# Designing a nanobody against a Methylorubrum DUF6894 protein

A phenylalanine on a helix marks this site on a DUF6894 domain-containing protein from Methylorubrum, with strands and an acidic loop nearby. The binder is a 119-residue nanobody, numbered sequentially along its chain. All structures and outcomes here are model predictions, and experiments might show something different.

Target: MPRYFFDVEDGDRTVDEVGMELEGPRAAAVEAMKTLLEIGRFEVVIKDERRLTGVVRDESGKSVYRTEMAIEADWIINDGQARVPA

Starting nanobody: QVQLVESGGGLVQAGGSLRLSCTASGRGFSVIQMAWFRQAPGKEREFLATVKWSSKSPYYMDSVKGRFTISRDKGKNTVYLQMDSLKPEDTAVYYCTALARPERISFYWGQGTQVTVSS

Structure prediction before any mutation:
């Protein structure tokens, strides 16, 4: 089976040097999206805002798929009343 | 199928230091990010520090910044937590976690190692 590599960017680049054997590019696209979702699950306790980019490379080193995930969150603060919760 | 084993916990006097280690083992896996958490009795689990595997970029919670240092050794699949200037409030079970990809991406957790800081 072909091997695909799953790089992630979030201000820094994390290069996948191991990769995964998958049946084809559609399976690799799904794995890339799952990768970003799991990183987001992990980081939700750390940051209020996240922007993650995933890039799939094939065995030749060519980028074949890109996906992005963004979470934007704000407290709703009414004038003269609310504080950001602790 | 990734297994994490923490070590390095123990009893230490306030002001002292400990170095925790966590080694990932298994077949055909890649690590994306590793982190340390702790849980004191009766309290919620607290995130402490994380490091991305490829880039070495660490991130720390304010409660431990300047006292704790996270580092990693890719050749040994090991993450470390150097804990300096320990306080009795640091007493907890310390857990290592990894975001890794064997057959599917998932969080993997260690069993925890006890750290006790006596005053």
């Amino acid at each position: 089976m072909p091997r695909y590599f799953f790089d992630v960017e979030d201000g820094d680049r994390t290069v996948d040097e191991v990769g995964m054997e998958l049946e084809g590019p559609r399976a690799a696209a799904v794995e890339a999206m799952k990768t970003l979702l799991e990183i987001g699950r992990f980081e939700v306790v750390i940051k209020d805002e996240r922007r993650l980019t995933g890039v799939v490379r094939d065995e030749s080193g060519k980028s074949v798929y890109r996906t992005e995930m963004a979470i934007e969150a704000d407290w709703i603060i009414n004038d003269g009343q609310a504080r950001v919760p602790a | 199928q990734v297994q994490l084993v923490e070590s390095g916990g123990g009893l230490v006097q306030a002001g002292g230091s400990l170095r925790l280690s966590c080694t990932a083992s298994g077949r055909g896996f890649s690590v994306i990010q590793m982190a340390w958490f702790r849980q004191a009795p009766g309290k919620e689990r607290e995130f402490l520090a994380t490091v991305k595997w490829s880039s070495k970029s660490p991130y720390y919670m304010d409660s431990v910044k300047g006292r704790f240092t996270i580092s990693r050794d890719k050749g040994k699949n090991t993450v470390y937590l150097q804990m300096d200037s320990l306080k009795p409030e640091d007493t907890a079970v310390y857990y290592c976690t990894a975001l890794a990809r064997p057959e599917r991406i998932s969080f993997y957790w260690g069993q925890g190692t006890q750290v006790t800081v006596s005053s």

## Ile105Asn

Can a polar amide replace the nanobody's Ile105, a CDR3 residue lying against target Lys34, Thr35 and Glu38?

The design ranks worse than the start, which is retained. No reliable pose emerges, but asparagine probably covers the nonpolar parts of these helix side chains less well.

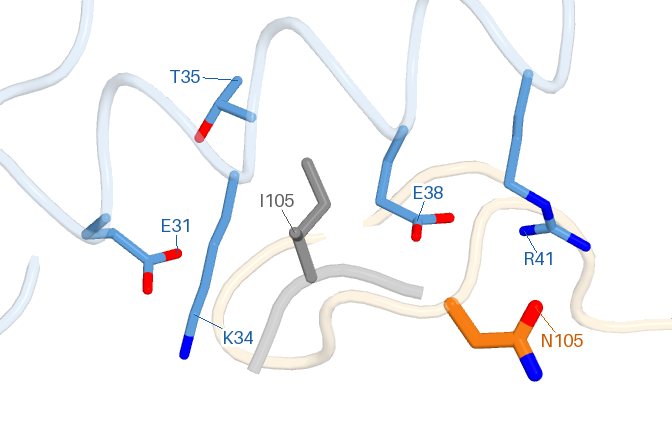
Ile105Asn near target Lys34, Thr35 and Glu38, with the old side chain gray, the new one orange and the target's residues blue. Throughout, dashed lines are the polar contacts of just the one model drawn; only those that persist from model to model count as bonds in the text.

## Tyr59Phe

What happens when CDR2's Tyr59, which rests on target Ile46, loses its hydroxyl?

The ranking is about the same, so tyrosine stays. The variant's pose is uncertain, leaving the hydroxyl's role unclear.

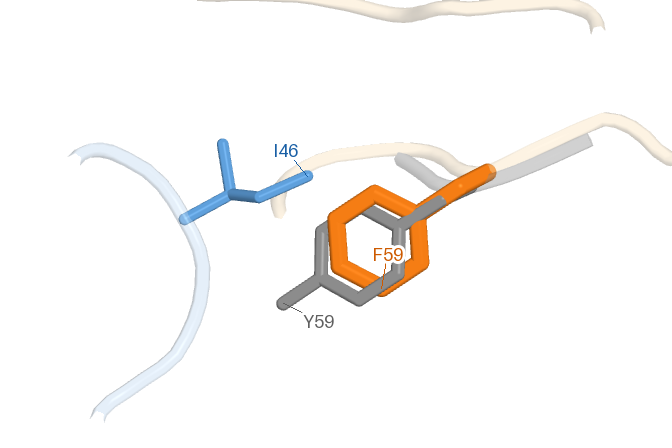
Tyr59Phe beside target Ile46.

## Ile32Tyr+Ser55Gly+Arg104Gly

CDR1's Ile32 grazes target Thr14, Thr35 and Ile39, CDR2's Ser55 touches target Asp12, and CDR3's Arg104 has no stable contact. What does changing all three do?

Predicted affinity is higher, making this the best design so far. Tyr32 hydrogen-bonds to the target's Phe6 backbone and packs against Val8, Thr14 and Thr35. Gly55 makes no lasting contact, and Gly104 only brushes target Met20 and Glu31. The ring may fill space between strand and helix, but no substitution can be credited alone.

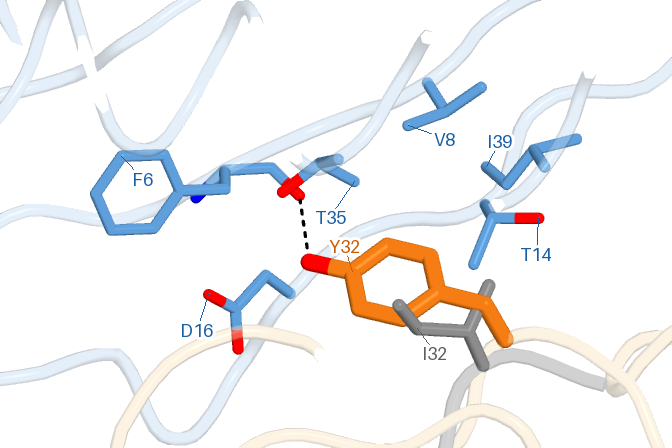
Ile32Tyr among target Phe6, Val8, Thr14, Thr35 and Ile39.

## Phe107Thr

How does threonine fare in place of CDR3's Phe107, which leans on target Phe42?

This design is expected to be a stronger binder and is carried forward. Thr107 still touches Phe42, and the nanobody's Thr97 now does too, while its Thr50 loses that contact. A smaller side chain may let the nanobody settle more comfortably around the target's ring.

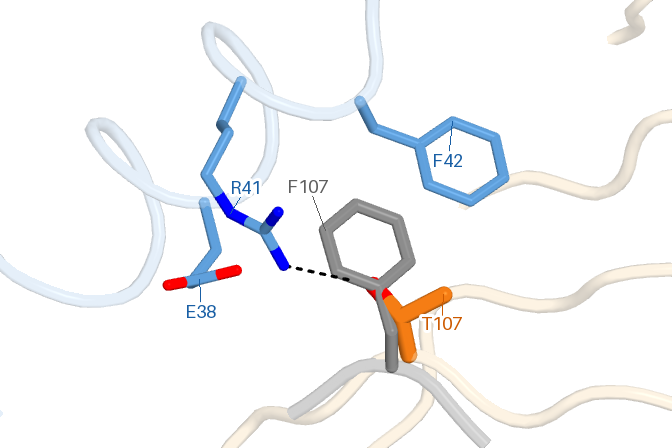
Phe107Thr near target Glu38, Arg41 and Phe42.

## Gly28Leu

CDR1's Gly28 only skims target Val18. What does a leucine do here?

The design is much less likely to bind, by the model, and glycine is kept. With no dependable pose, the cause is uncertain, though the branched, nonpolar side chain may crowd the loop.

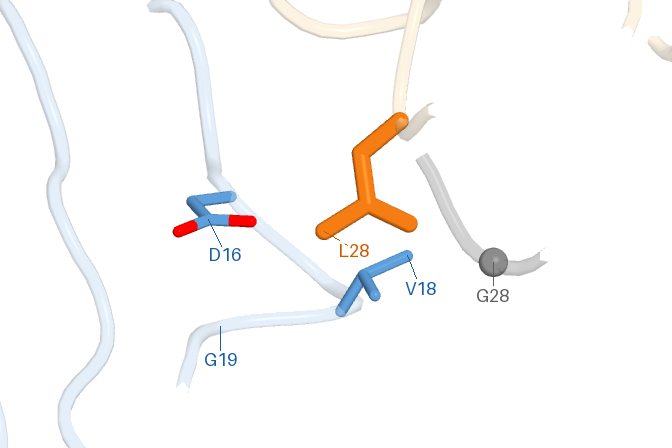
Gly28Leu near target Asp16, Val18 and Gly19.

## Ala98Pro

Can proline stand in for Ala98, which lightly touches target Phe42 from the base of CDR3?

Predicted affinity is far lower, so alanine remains. The model finds no convincing pose. Proline restricts the backbone and removes its amide hydrogen, which could distort the loop.

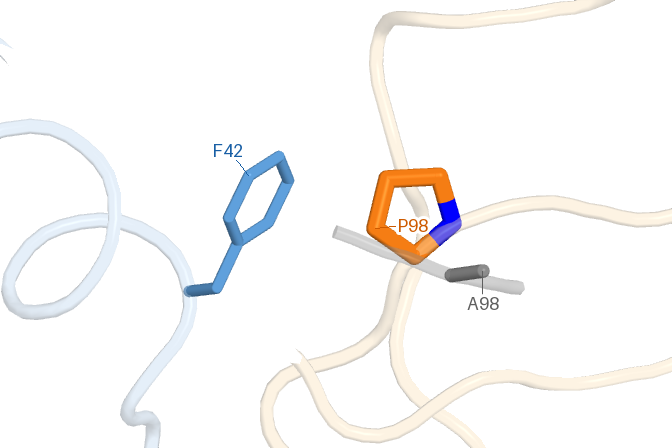
Ala98Pro beside target Phe42.

## Arg101Ile

CDR3's Arg101 packs against target Phe6 and Glu31, forms a salt bridge with Glu31 and hydrogen-bonds to Thr35. How does isoleucine compare?

It is expected to reduce affinity sharply and is dropped. The pose is unresolved, but isoleucine can supply neither the charge nor the side-chain hydrogen bond, a likely reason for the loss.

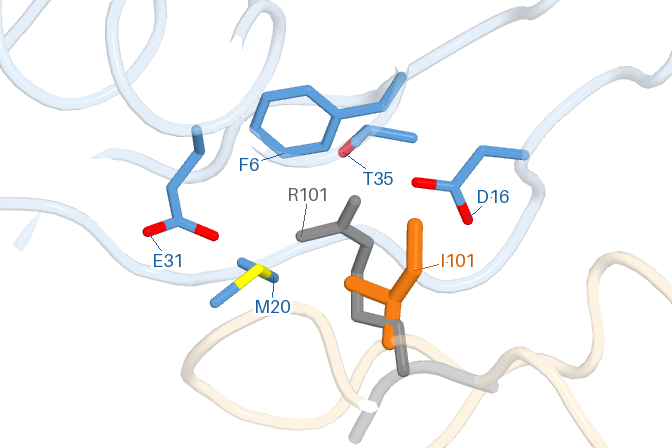
Arg101Ile among target Phe6, Asp16, Met20, Glu31 and Thr35.

## Leu99Arg

What if CDR3's Leu99, nestled against target Glu38, Ile39 and Phe42, becomes arginine?

Predicted affinity is essentially unchanged, and leucine stays. Arg99 touches the same three residues without forming a salt bridge to Glu38. Its long carbon stem probably does leucine's job.

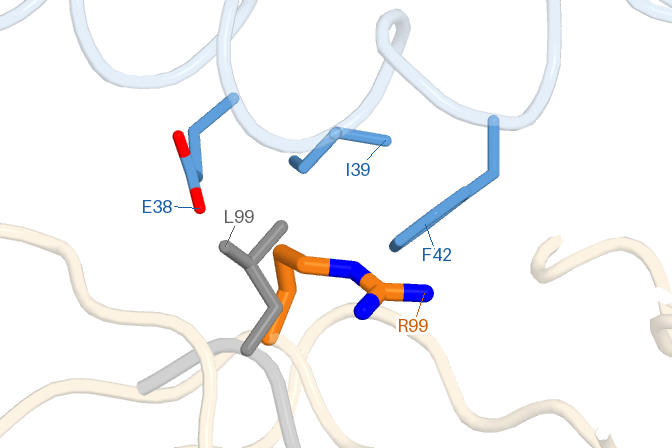
Leu99Arg against target Glu38, Ile39 and Phe42.

## Ser30Lys

CDR1's Ser30 hydrogen-bonds to target Asp16. What changes with a lysine?

The substitution is expected to enhance affinity and joins the best design so far. Lys30 forms a salt bridge with target Glu17, hydrogen-bonds to the Val15 backbone and lies along Asp16 and Val18. The nanobody's Lys52 also gains a salt bridge with target Asp12. Length and positive charge plausibly suit this acidic stretch.

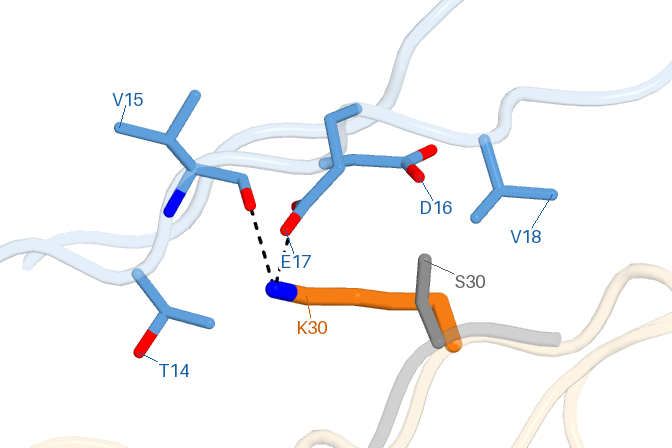
Ser30Lys alongside target Val15, Asp16, Glu17 and Val18.

## Ile105Leu

The nanobody's Ile105 packs against target Lys34, Thr35 and Glu38, and its backbone now hydrogen-bonds to Glu31. Is its isomer leucine interchangeable with it?

The design ranks far worse and is set aside. Leu105 keeps Thr35 and Glu38 but loses Lys34 and the hydrogen bond, while the nanobody's Arg101 loses a salt bridge to target Asp16. Moving the branch point may displace CDR3.

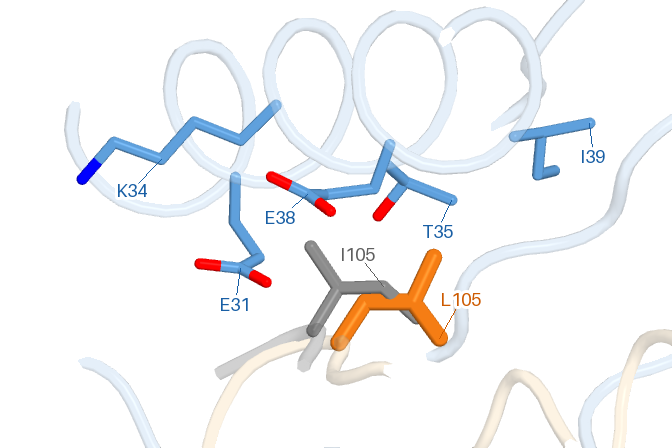
Ile105Leu near target Glu31, Lys34, Thr35 and Glu38.

## Tyr32Glu

Could glutamate take over from the nanobody's Tyr32, which bonds to the target's Phe6 backbone and contacts Val8, Thr14 and Thr35?

The result is expected to be a much weaker binder, so tyrosine is retained. Glu32 scarcely reaches Phe6 and Thr14, and the nanobody's Lys30 loses its bonds to target Val15 and Glu17. A carboxylate probably fits poorly in this partly nonpolar spot near acidic residues.

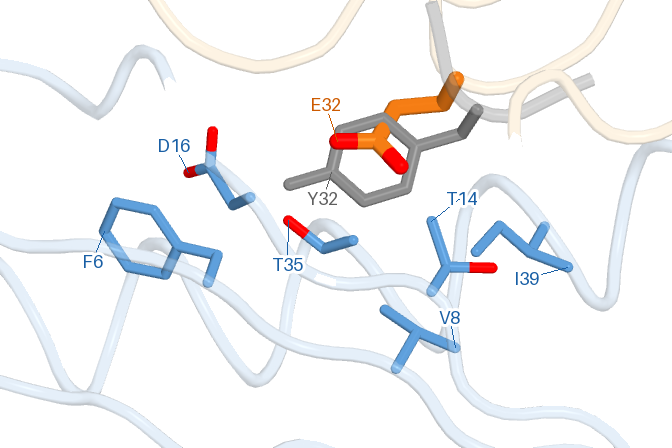
Tyr32Glu among target Phe6, Val8, Thr14, Asp16 and Thr35.

## Gly28Asn

What does asparagine do in place of the nanobody's Gly28, at the fringe of target Val18?

The ranking hardly moves, and glycine stays. Asn28 touches Val18 just as lightly. Asparagine adopts glycine-like backbone angles more readily than leucine, which may explain why it is tolerated.

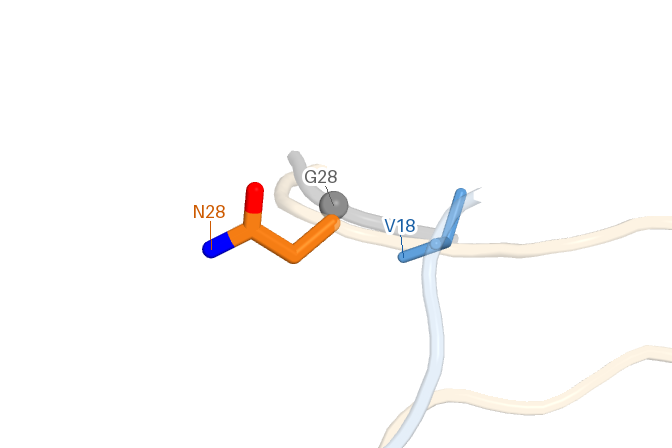
Gly28Asn beside target Val18.

## Ile105Val

Valine is one carbon shorter than the nanobody's Ile105, which meets target Glu31, Lys34, Thr35 and Glu38. How does it perform?

Predicted affinity is much lower, and isoleucine is kept. Like leucine, Val105 holds Thr35 and Glu38 but loses Lys34 and the backbone bond to Glu31. Both length and branching appear to matter.

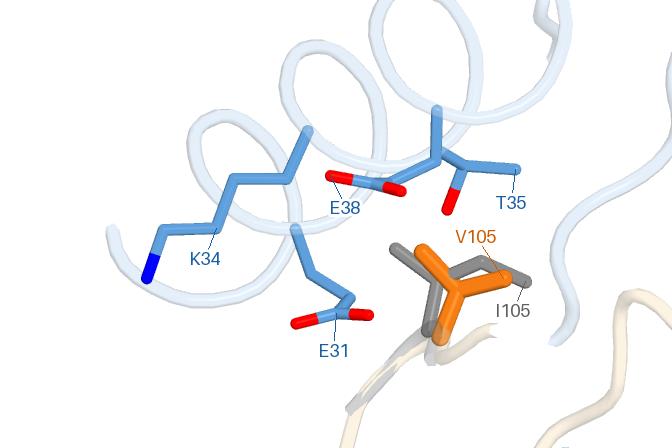
Ile105Val near target Glu31, Lys34, Thr35 and Glu38.

## Tyr32Lys

How does lysine compare with the nanobody's Tyr32 against target Phe6, Val8, Thr14 and Thr35?

By the model, this design is far less likely to bind, and it is discarded. No trustworthy pose is found. Since both charges fare badly, losing the ring and its well-placed hydroxyl is the likelier cause.

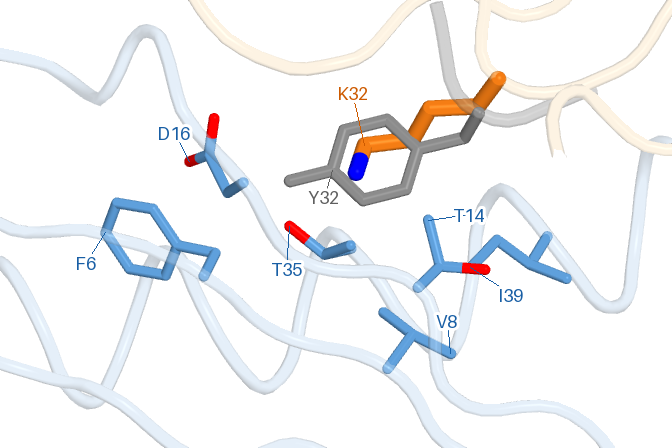
Tyr32Lys among target Phe6, Val8, Thr14 and Thr35.

## Thr107Ile

In the best design so far, the nanobody's Thr107 hydrogen-bonds to target Arg41. What follows from swapping it for isoleucine?

The design ranks better and takes the lead. Ile107 gives up that bond and packs against target Phe42. Elsewhere, the nanobody's Lys30 trades its salt bridge with target Glu17 for a hydrogen bond to Thr14. Isoleucine keeps threonine's branching and adds nonpolar surface, perhaps fitting Phe42 without the bulk of a second ring.

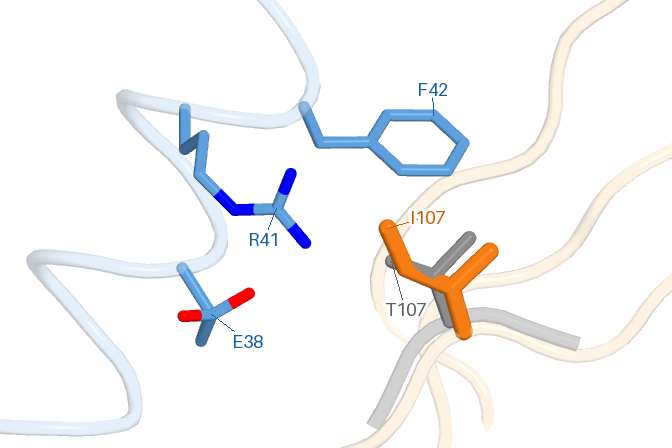
Thr107Ile near target Arg41 and Phe42.

## Val31Ile+Pro58Thr+Arg101Phe

CDR1's Val31 brushes target Thr14, and CDR2's Pro58 has no stable contact. CDR3's Arg101 touches target Phe6 and Met20, forms salt bridges with Asp16 and Glu31, and hydrogen-bonds to Thr35. What does replacing them together do?

The combination is expected to reduce affinity greatly and is not kept. The pose shifts, and neither Ile31 nor Thr58 holds a contact. Phe101 meets target Phe6, Thr14 and Asp16 without arginine's polar bonds. That loss is a plausible cause, as with Arg101Ile, though this design cannot separate the substitutions.

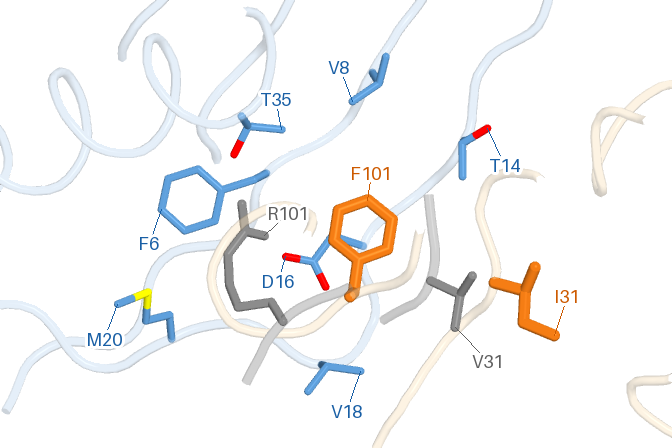
Arg101Phe and Val31Ile near target Phe6, Thr14, Asp16, Met20 and Thr35.

## What the target asks of a binder

The best design overall carries Ser30Lys+Ile32Tyr+Ser55Gly+Arg104Gly+Phe107Ile. It ranks far better than the start, with a confidently predicted interface.

Final nanobody: QVQLVESGGGLVQAGGSLRLSCTASGRGFKVYQMAWFRQAPGKEREFLATVKWSGKSPYYMDSVKGRFTISRDKGKNTVYLQMDSLKPEDTAVYYCTALARPEGISIYWGQGTQVTVSS

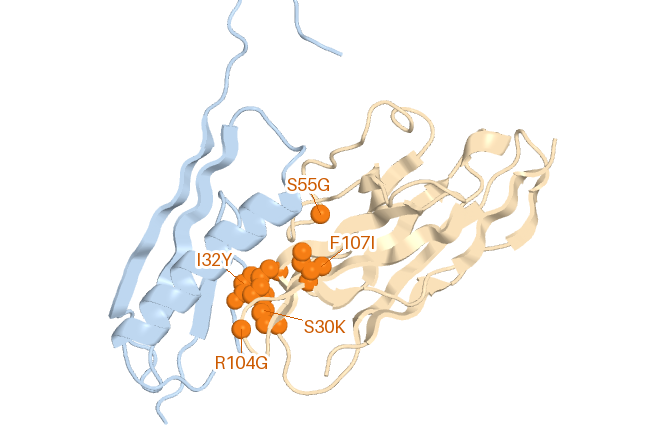
The final complex, with the target pale blue, the binder pale orange and side chains that differ from the start as orange spheres.

The predictions favor close packing around target Phe42, supplied by the nanobody's Gln33, Ala35, Thr97, Leu99 and Ile107. At binder position 107, isoleucine is preferred to threonine, and threonine to phenylalanine. At 105, isoleucine suits the target helix better than any alternative tried, and at 32, tyrosine spans strand and helix.

They also favor positive charge facing the acidic surface: the nanobody's Arg101 between target Asp16 and Glu31, and its Lys30 along Thr14 to Asp16. Binder Lys52 and Lys56 pair with target Asp10 and Asp12, and Trp53 packs nearby, though these three are never varied.

The model argues against charge at binder position 32, nonpolar replacements for Arg101, proline at 98, leucine at 28 and even conservative substitutions at 105.